# Interface mutations in a minibinder against a YybH family protein

The starting design is an 83-residue helical minibinder that lays its third and fourth helices across the β-strands of a YybH family protein from *Noviherbaspirillum*. All structures and effects on binding described here are computed, not measured.

Target sequence: MFNKIILSSAFLALSGCASIEMSDAGVRQGMSAFQEAFNRQDSPSLAMVYAEDARLMPSNVPMLAGRAGIQSFWQARFNQGLSHIEKTPIEIQMLGLTAIEMSRYVVTVGERKVQGKDILVWRQGTDGKWRIVADIWNNDHPL

Starting binder sequence: SDEDEALRRIRAAMEELARNPNDPDARQRVRDAVRDAGGSEDEINEAVRAAYLAKAEEVVRQALYRLGFSEEDQRRVLEALEQ

Here is the predicted structure of the unmutated complex.
């Protein structure tokens, strides 16, 4: 009984480690952290989902580089009435230490909802955490 | 030459890994090909990274096209990915 339980735990741990390396669970945790911070309008926590060298490519805005600029960008958008996001993943493709997320989004700006699609490139850091290194989106319709 | 043959084996292994990026055997074959050619651990890691990057660029380009992003947007994202 006891040895069977230990062997099962060791097997699950080894299987879990291989599964985790090939699974999208770390990316999905990052996506949840993104949405939770966004929906609290918490720009410092939102910026921490991005890598320090990340690049943001907003619809019709010049590219921004670096975590501090990204934090300021989101804070300005929250100050302008951006309040909520719901993201629906279309596909997440795992490619070693890189992942490509394709999603649709609906954001709330004041009393309006704005829809679009985004592509996020994720990278697993040496600490094992997945962070965004590139984030590009286009609204379906002009504002 | 033996050098040319070693380089061909490395390239073939890297192309296979790019086609099958989540196959640990393909990754190990890249590592082995570079090691067999006398490559350092840094050279092995760079070859593996380069194969993943090539595949990631292909996937990103296709995703951007599928979702209707412009060619300029594609260049911007690919440039960011190459960092």
């Amino acid at each position: 009984m006891f040895n069977k339980i230990i062997l099962s735990s060791a097997f699950l741990a080894l299987s879990g480690c291989a599964s985790i390396e090939m699974s999208d669970a770390g990316v999905r945790q990052g996506m949840s952290a993104f949405q939770e911070a966004f929906n609290r309008q918490d720009s410092p926590s939102l910026a921490m989902v991005y890598a320090e060298d990340a690049r943001l490519m907003p619809s019709n805005v010049p590219m921004l580089a670096g975590r501090a600029g990204i934090q300021s960008f989101w804070q300005a958008r929250f100050n302008q009435g951006l309040s909520h996001i719901e993201k629906t993943p279309i596909e997440i493709q795992m490619l070693g230490l890189t992942a490509i997320e394709m999603s649709r989004y609906v954001v709330t700006v004041g009393e309006r909802k704005v829809q679009g699609k985004d592509i996020l490139v994720w990278r697993q850091g040496t600490d094992g955490k997945w962070r965004i290194v590139a984030d590009i989106w286009n609204n379906d319709h002009p504002l | 030459s033996d050098e040319d043959e070693a380089l061909r084996r490395i390239r073939a292994a890297m192309e296979e890994l790019a086609r099958n990026p989540n196959d640990p055997d393909a990754r190990q074959r890249v590592r082995d090909a570079v090691r067999d050619a006398g490559g350092s651990e840094d050279e092995i890691n760079e070859a593996v990274r380069a194969a993943y990057l090539a595949k990631a660029e292909e996937v990103v380009r296709q995703a951007l096209y599928r979702l209707g992003f412009s060619e300029e947007d594609q260049r911007r994202v690919l440039e960011a990915l190459e960092q």

Binder helix 3 runs from target Leu95, which meets binder Tyr52 and Lys55, past target Ile100 and Met102 to Ile119. In the following loop, binder Phe69 sits among target Lys117, Ile119, Ile136, Trp137 and Asn138, and helix 4 continues over target Met57 and Arg55. Each round mutates the parent sequence, the best binder up to that point, and is compared with it.

## Helix 3 beside target Leu95

In round 1, A56N is predicted to weaken binding. Binder Ala56 only grazes target Leu95, Thr98 and Ile100, whereas asparagine presses against the first two and hydrogen bonds to Thr98. The binder moves, and its Val59 loses target Gln93. A larger polar group may fit poorly here despite the new bond, and Ala56 stays.

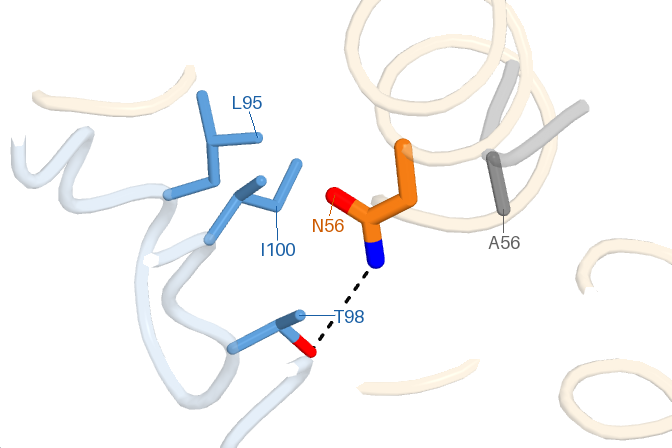
A56N with target Leu95, Thr98 and Ile100, showing the old side chain in gray, the new one in orange and target residues in blue. Throughout, dashed lines are the polar contacts of just the one model drawn; the discussion ignores those that don't recur across predictions.

Round 2 tests K55I, and predicted affinity is essentially unchanged. The binder repositions, but isoleucine rests against target Leu95 just as lysine does. The aliphatic stem of lysine probably supplies enough nonpolar surface already. The parent sequence keeps Lys55.

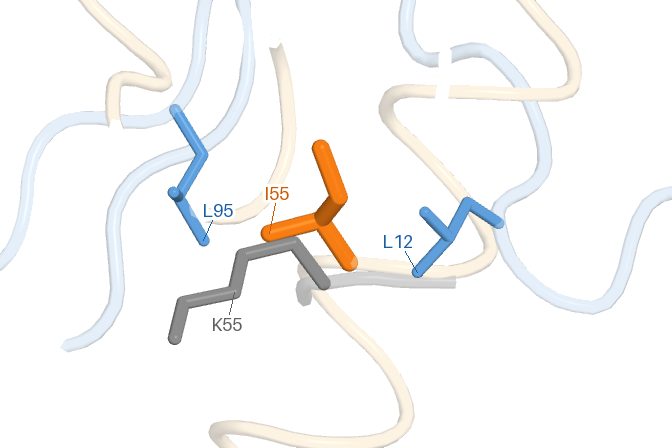
K55I with target Leu12 and Leu95, the old binder superimposed on the new pose.

## The surface around target Ile119 and Ile136

With F69Y in round 3, predicted affinity falls. Tyrosine keeps target Ile136 and Asn138 and hydrogen bonds to the Trp137 backbone, but gives up Lys117 and Ile119. The binder also settles differently, losing contacts made by its Ala63, Asp73 and Arg76. Accommodating the hydroxyl appears to draw the ring out of its seat, and the mutation is dropped.

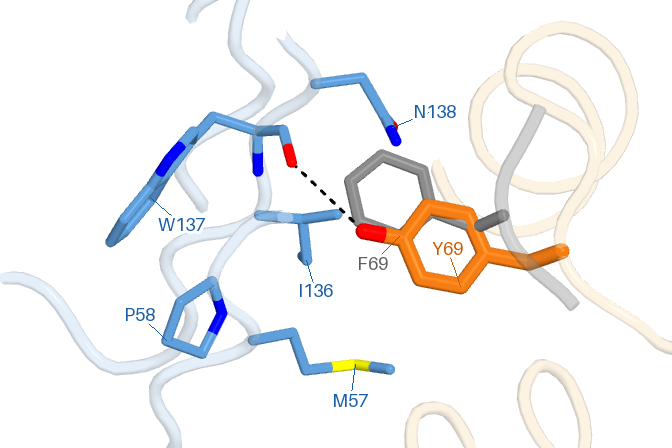
F69Y with target Met57, Pro58, Ile136, Trp137 and Asn138, the old binder superimposed on the new pose.

Round 4 introduces F69L, and predicted binding is much weaker. Of the target residues surrounding the phenylalanine, leucine reaches only Asn138, and the binder is displaced. A new salt bridge from binder Glu79 to target Arg55 does not compensate. Leucine is also hydrophobic, so the size and flat shape of the ring seem to matter. Phe69 remains.

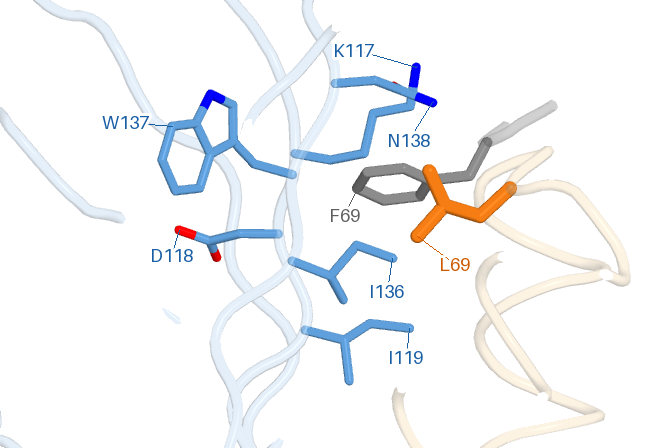
F69L with target Lys117, Asp118, Ile119, Ile136, Trp137 and Asn138.

L64F, in round 5, leaves predicted affinity about the same. Binder Leu64 contacts target Ile119, and phenylalanine extends to Ile136 as well. Elsewhere, binder Arg76 and Glu79 gain polar contacts with target Arg55, while binder Val59 leaves target Leu95 and Arg76 loses a hydrogen bond to the target Val61 backbone. These changes may offset one another, and the mutation is not adopted.

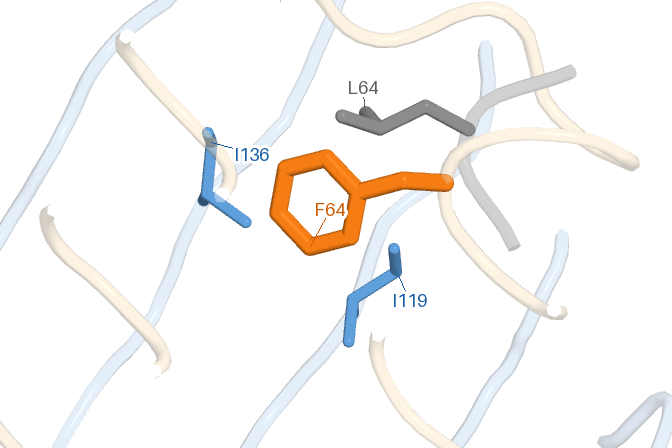
L64F with target Ile119 and Ile136.

In round 6, L64M is predicted to strengthen binding. Methionine likewise adds target Ile136 to the existing Ile119 contact, and binder Glu79 again pairs with target Arg55, although a few other contacts lapse. Because phenylalanine reaches the same isoleucines without benefit, reach alone is not the explanation; the flexible methionine chain may fit their branched side chains more comfortably. L64M enters the parent sequence.

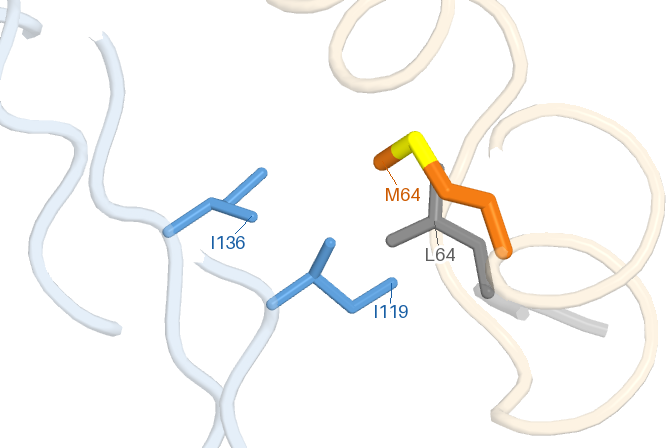
L64M with target Ile119 and Ile136.

## Helices 3 and 4 across the strands

Round 7 makes the mutation R76K, and predicted affinity rises. Both side chains are positively charged and lie against target Met57. Binder Leu7, Ile10 and Val34 lose their contacts with Met1 and Phe2 at the target's N-terminus, but nothing in the contacts clearly explains the gain. R76K is carried forward with L64M.

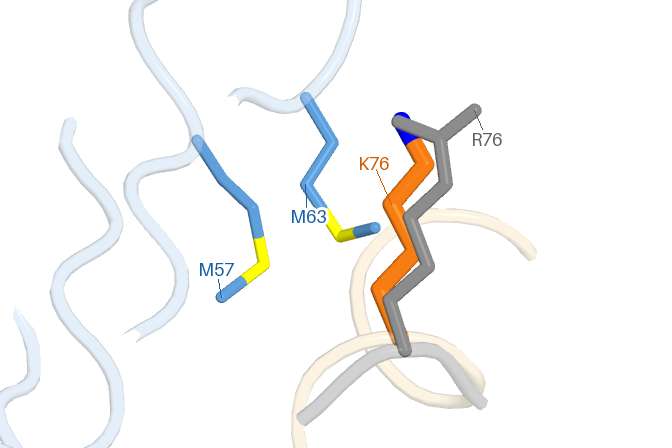
R76K with target Met57 and Met63.

Round 8 combines I10V, V59M and E82R, and predicted affinity decreases. Binder positions 10 and 82 have no persistent contact with the target before or after. Met59 keeps the valine's contacts with target Gln93 and Ile100 and adds Leu95, while binder Tyr52 loses target Gly96. This round alone cannot assign the decrease to any one mutation, and none is kept.

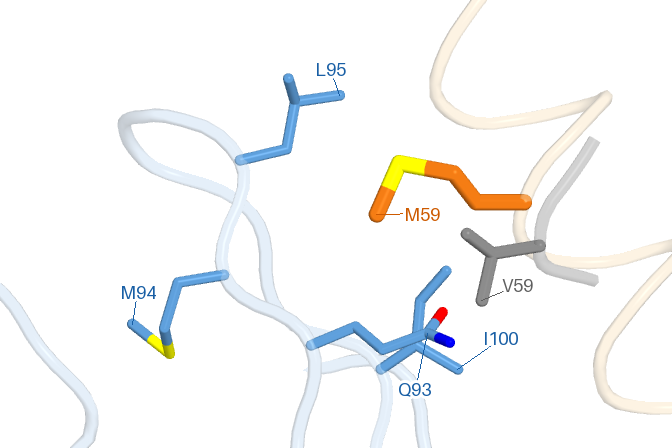
V59M with target Gln93, Met94, Leu95 and Ile100.

For L67E in round 9, predicted binding holds roughly steady. Glutamate retains the leucine's contacts with target Met102 and Lys117 but not Ile119. A negative charge near Lys117 might make up for the lost hydrophobic contact, though no salt bridge is seen. The parent sequence retains Leu67.

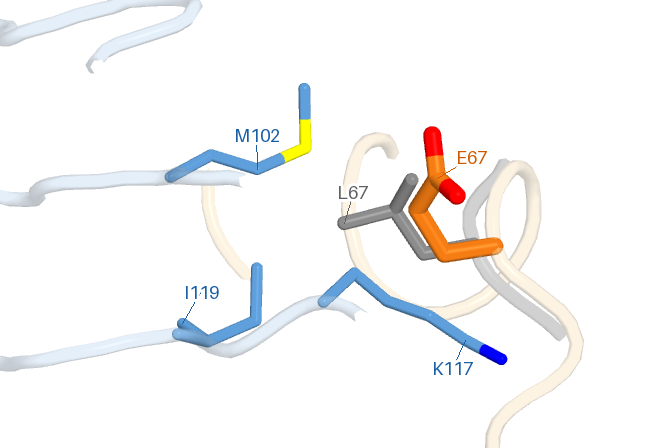
L67E with target Met102, Lys117 and Ile119.

Round 10 tests V59M alone, and predicted binding is weaker. Methionine again adds target Leu95 to Gln93 and Ile100, and binder Leu67, Phe69 and Leu81 pick up target Ile90, Asp118 and Val121, respectively. These added contacts do not explain the loss, and they show that a more extensive interface need not be a more favorable one. V59M could account for the round 8 result, and it is set aside here too.

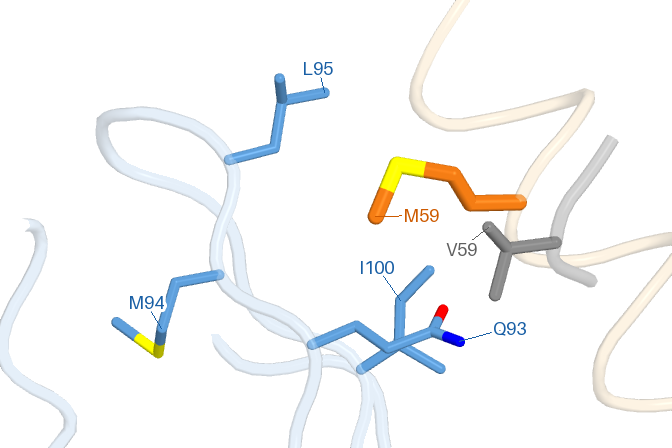
V59M with target Gln93, Met94, Leu95 and Ile100.

With K55Y in round 11, predicted affinity falls sharply. Tyrosine still meets target Leu95, but the binder changes position, so that its Pro21 loses Leu95 and its Tyr52 loses target Gly96. Since lysine and isoleucine perform alike here, the bulky, rigid ring is a plausible cause. Lys55 stays.

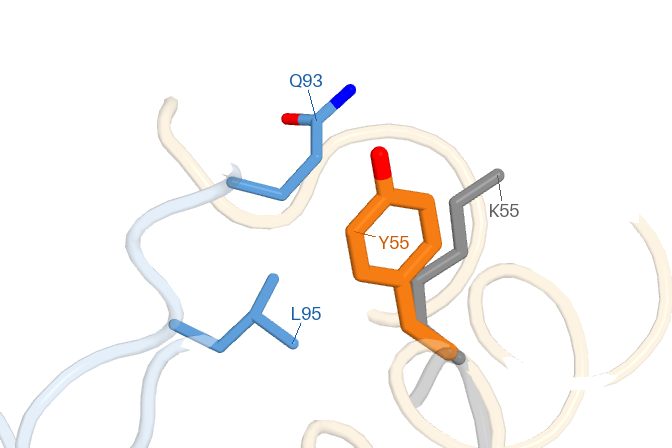
K55Y with target Gln93 and Leu95, the old binder superimposed on the new pose.

Round 12 introduces D42S, with no appreciable change in predicted affinity. Neither aspartate nor serine at this helix 3 position engages the target consistently, which probably explains why removing the charge matters so little. The parent sequence is unchanged.

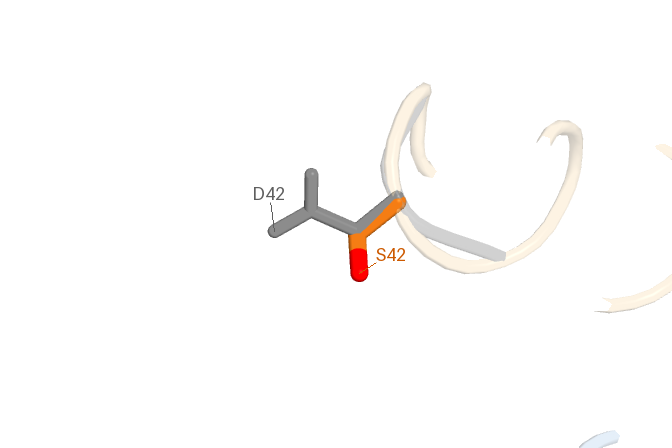
D42S, with the old binder superimposed on the new pose and no target residue near enough to draw.

A80L, in round 13, has little effect on predicted binding. In helix 4, binder Ala80 only brushes target Arg55, Arg123, Val133 and Ala134, whereas leucine makes fuller contact with Arg55. Binder Leu81 gains target Val121 as binder Leu67 loses target Ile119. The site seems to have room for a larger side chain without rewarding it, and Ala80 is retained.

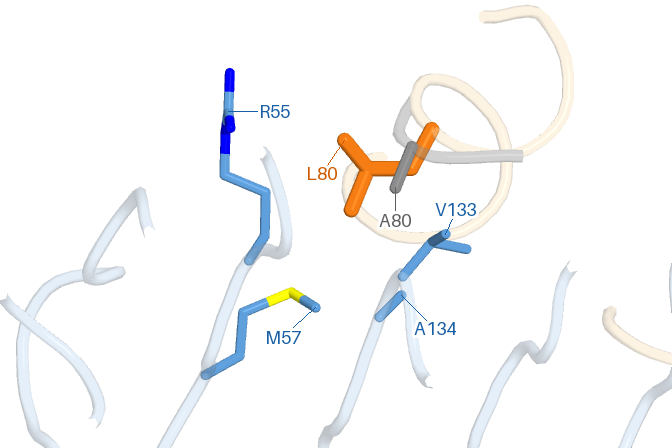
A80L with target Arg55, Met57, Val133 and Ala134.

## The connecting loop and the edges of the interface

Round 14 applies F69Y to the parent sequence that now carries L64M and R76K, and predicted affinity again decreases. Tyrosine this time hydrogen bonds to target Asn138 and the Lys117 backbone. It stays against Ile136 but loses the phenylalanine's contacts with Ile119 and Trp137 as the binder moves. In both backgrounds, new hydrogen bonds appear to be a poor trade for the original ring packing, and Phe69 remains.

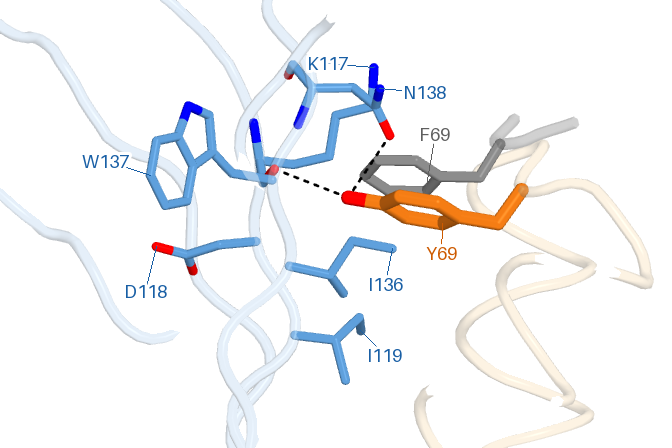
F69Y with target Lys117, Asp118, Ile119, Ile136, Trp137 and Asn138.

In round 15, Y52E is predicted to weaken binding. Binder Tyr52 covers target Leu95 and Gly96; glutamate keeps Gly96 and hydrogen bonds to the Leu97 backbone. In the altered pose, binder Lys55 also loses target Leu95, although binder Val59 regains it, and binder Arg49 approaches target Arg123. Poorer coverage of the leucine and repulsion between the arginines may both contribute. The mutation is dropped.

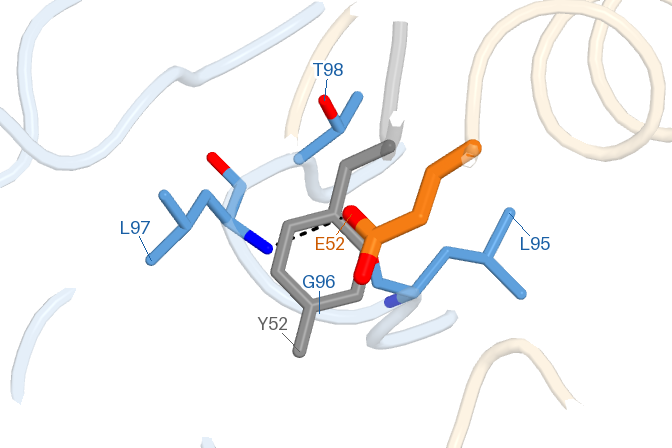
Y52E with target Leu95, Gly96, Leu97 and Thr98, the old binder superimposed on the new pose.

Round 16 combines Y52Q, V59M and E79W, and predicted affinity increases. Binder Gln52 keeps target Leu95 but not Gly96, and Met59 adds Leu95 as before. Binder Trp79 replaces the glutamate's salt bridge to target Arg55 with packing against Arg55 and Met63, side chains that both pair well with aromatic rings. The binder resettles: its Arg27, Glu41 and Asn45 reach target Gly96, Thr126 and Leu97, respectively, while its Pro21 leaves Leu95. Because V59M alone is unfavorable, the gain presumably depends on one or both of the other mutations, but neither is tested separately. All three are kept.

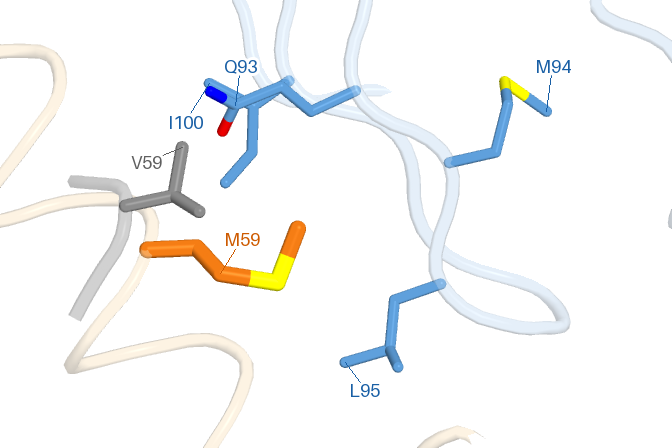
V59M with target Gln93, Met94, Leu95 and Ile100.

## The interface as a whole

The best design comes from round 16 and carries Y52Q, V59M, L64M, R76K and E79W. Its predicted binding is much stronger than that of the starting design, and its interface is modelled with confidence.

Final binder sequence: SDEDEALRRIRAAMEELARNPNDPDARQRVRDAVRDAGGSEDEINEAVRAAQLAKAEEMVRQAMYRLGFSEEDQRKVLWALEQ

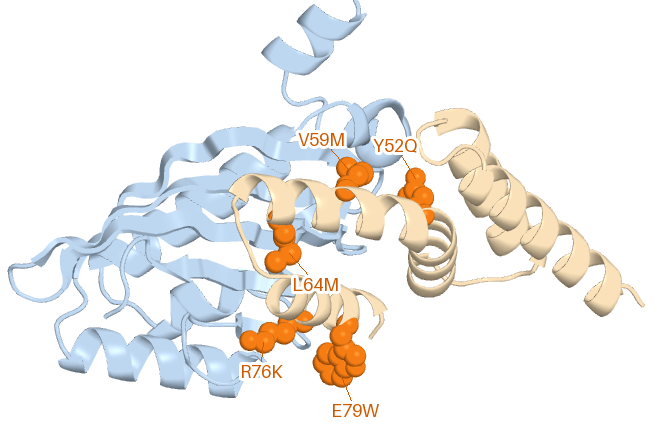
The final complex, with the target in pale blue, the binder in pale orange and side chains that differ from the start as orange spheres.

The predictions favor a binder that covers the hydrophobic strand surface formed by target Ile100, Met102, Ile119 and Ile136. Binder Phe69 is the clearest anchor, preferred to both tyrosine and leucine, and flexible methionine is the best side chain tried at position 64. Binder Val60, Ala63, Leu67 and Val77 complete this patch, with a salt bridge from binder Arg66 to target Glu91 alongside. Of these supporting positions only 67 is tested, and it tolerates glutamate.

Around target Leu95, the predictions favor a small residue at binder position 56, lysine or isoleucine at 55, and an uncharged side chain at 52 that stays in contact with the leucine. Along target Arg55, Met57 and Met63, they prefer lysine to arginine at binder position 76 and accept alanine or leucine at 80. Binder Gln52, Met59 and Trp79 are supported only as a set. The changes to avoid, by these predictions, are tyrosine at 55, methionine at 59 on its own, loss of the ring at 69, and polar substitutions at 52, 56 or 69 that gain a hydrogen bond at the expense of existing packing.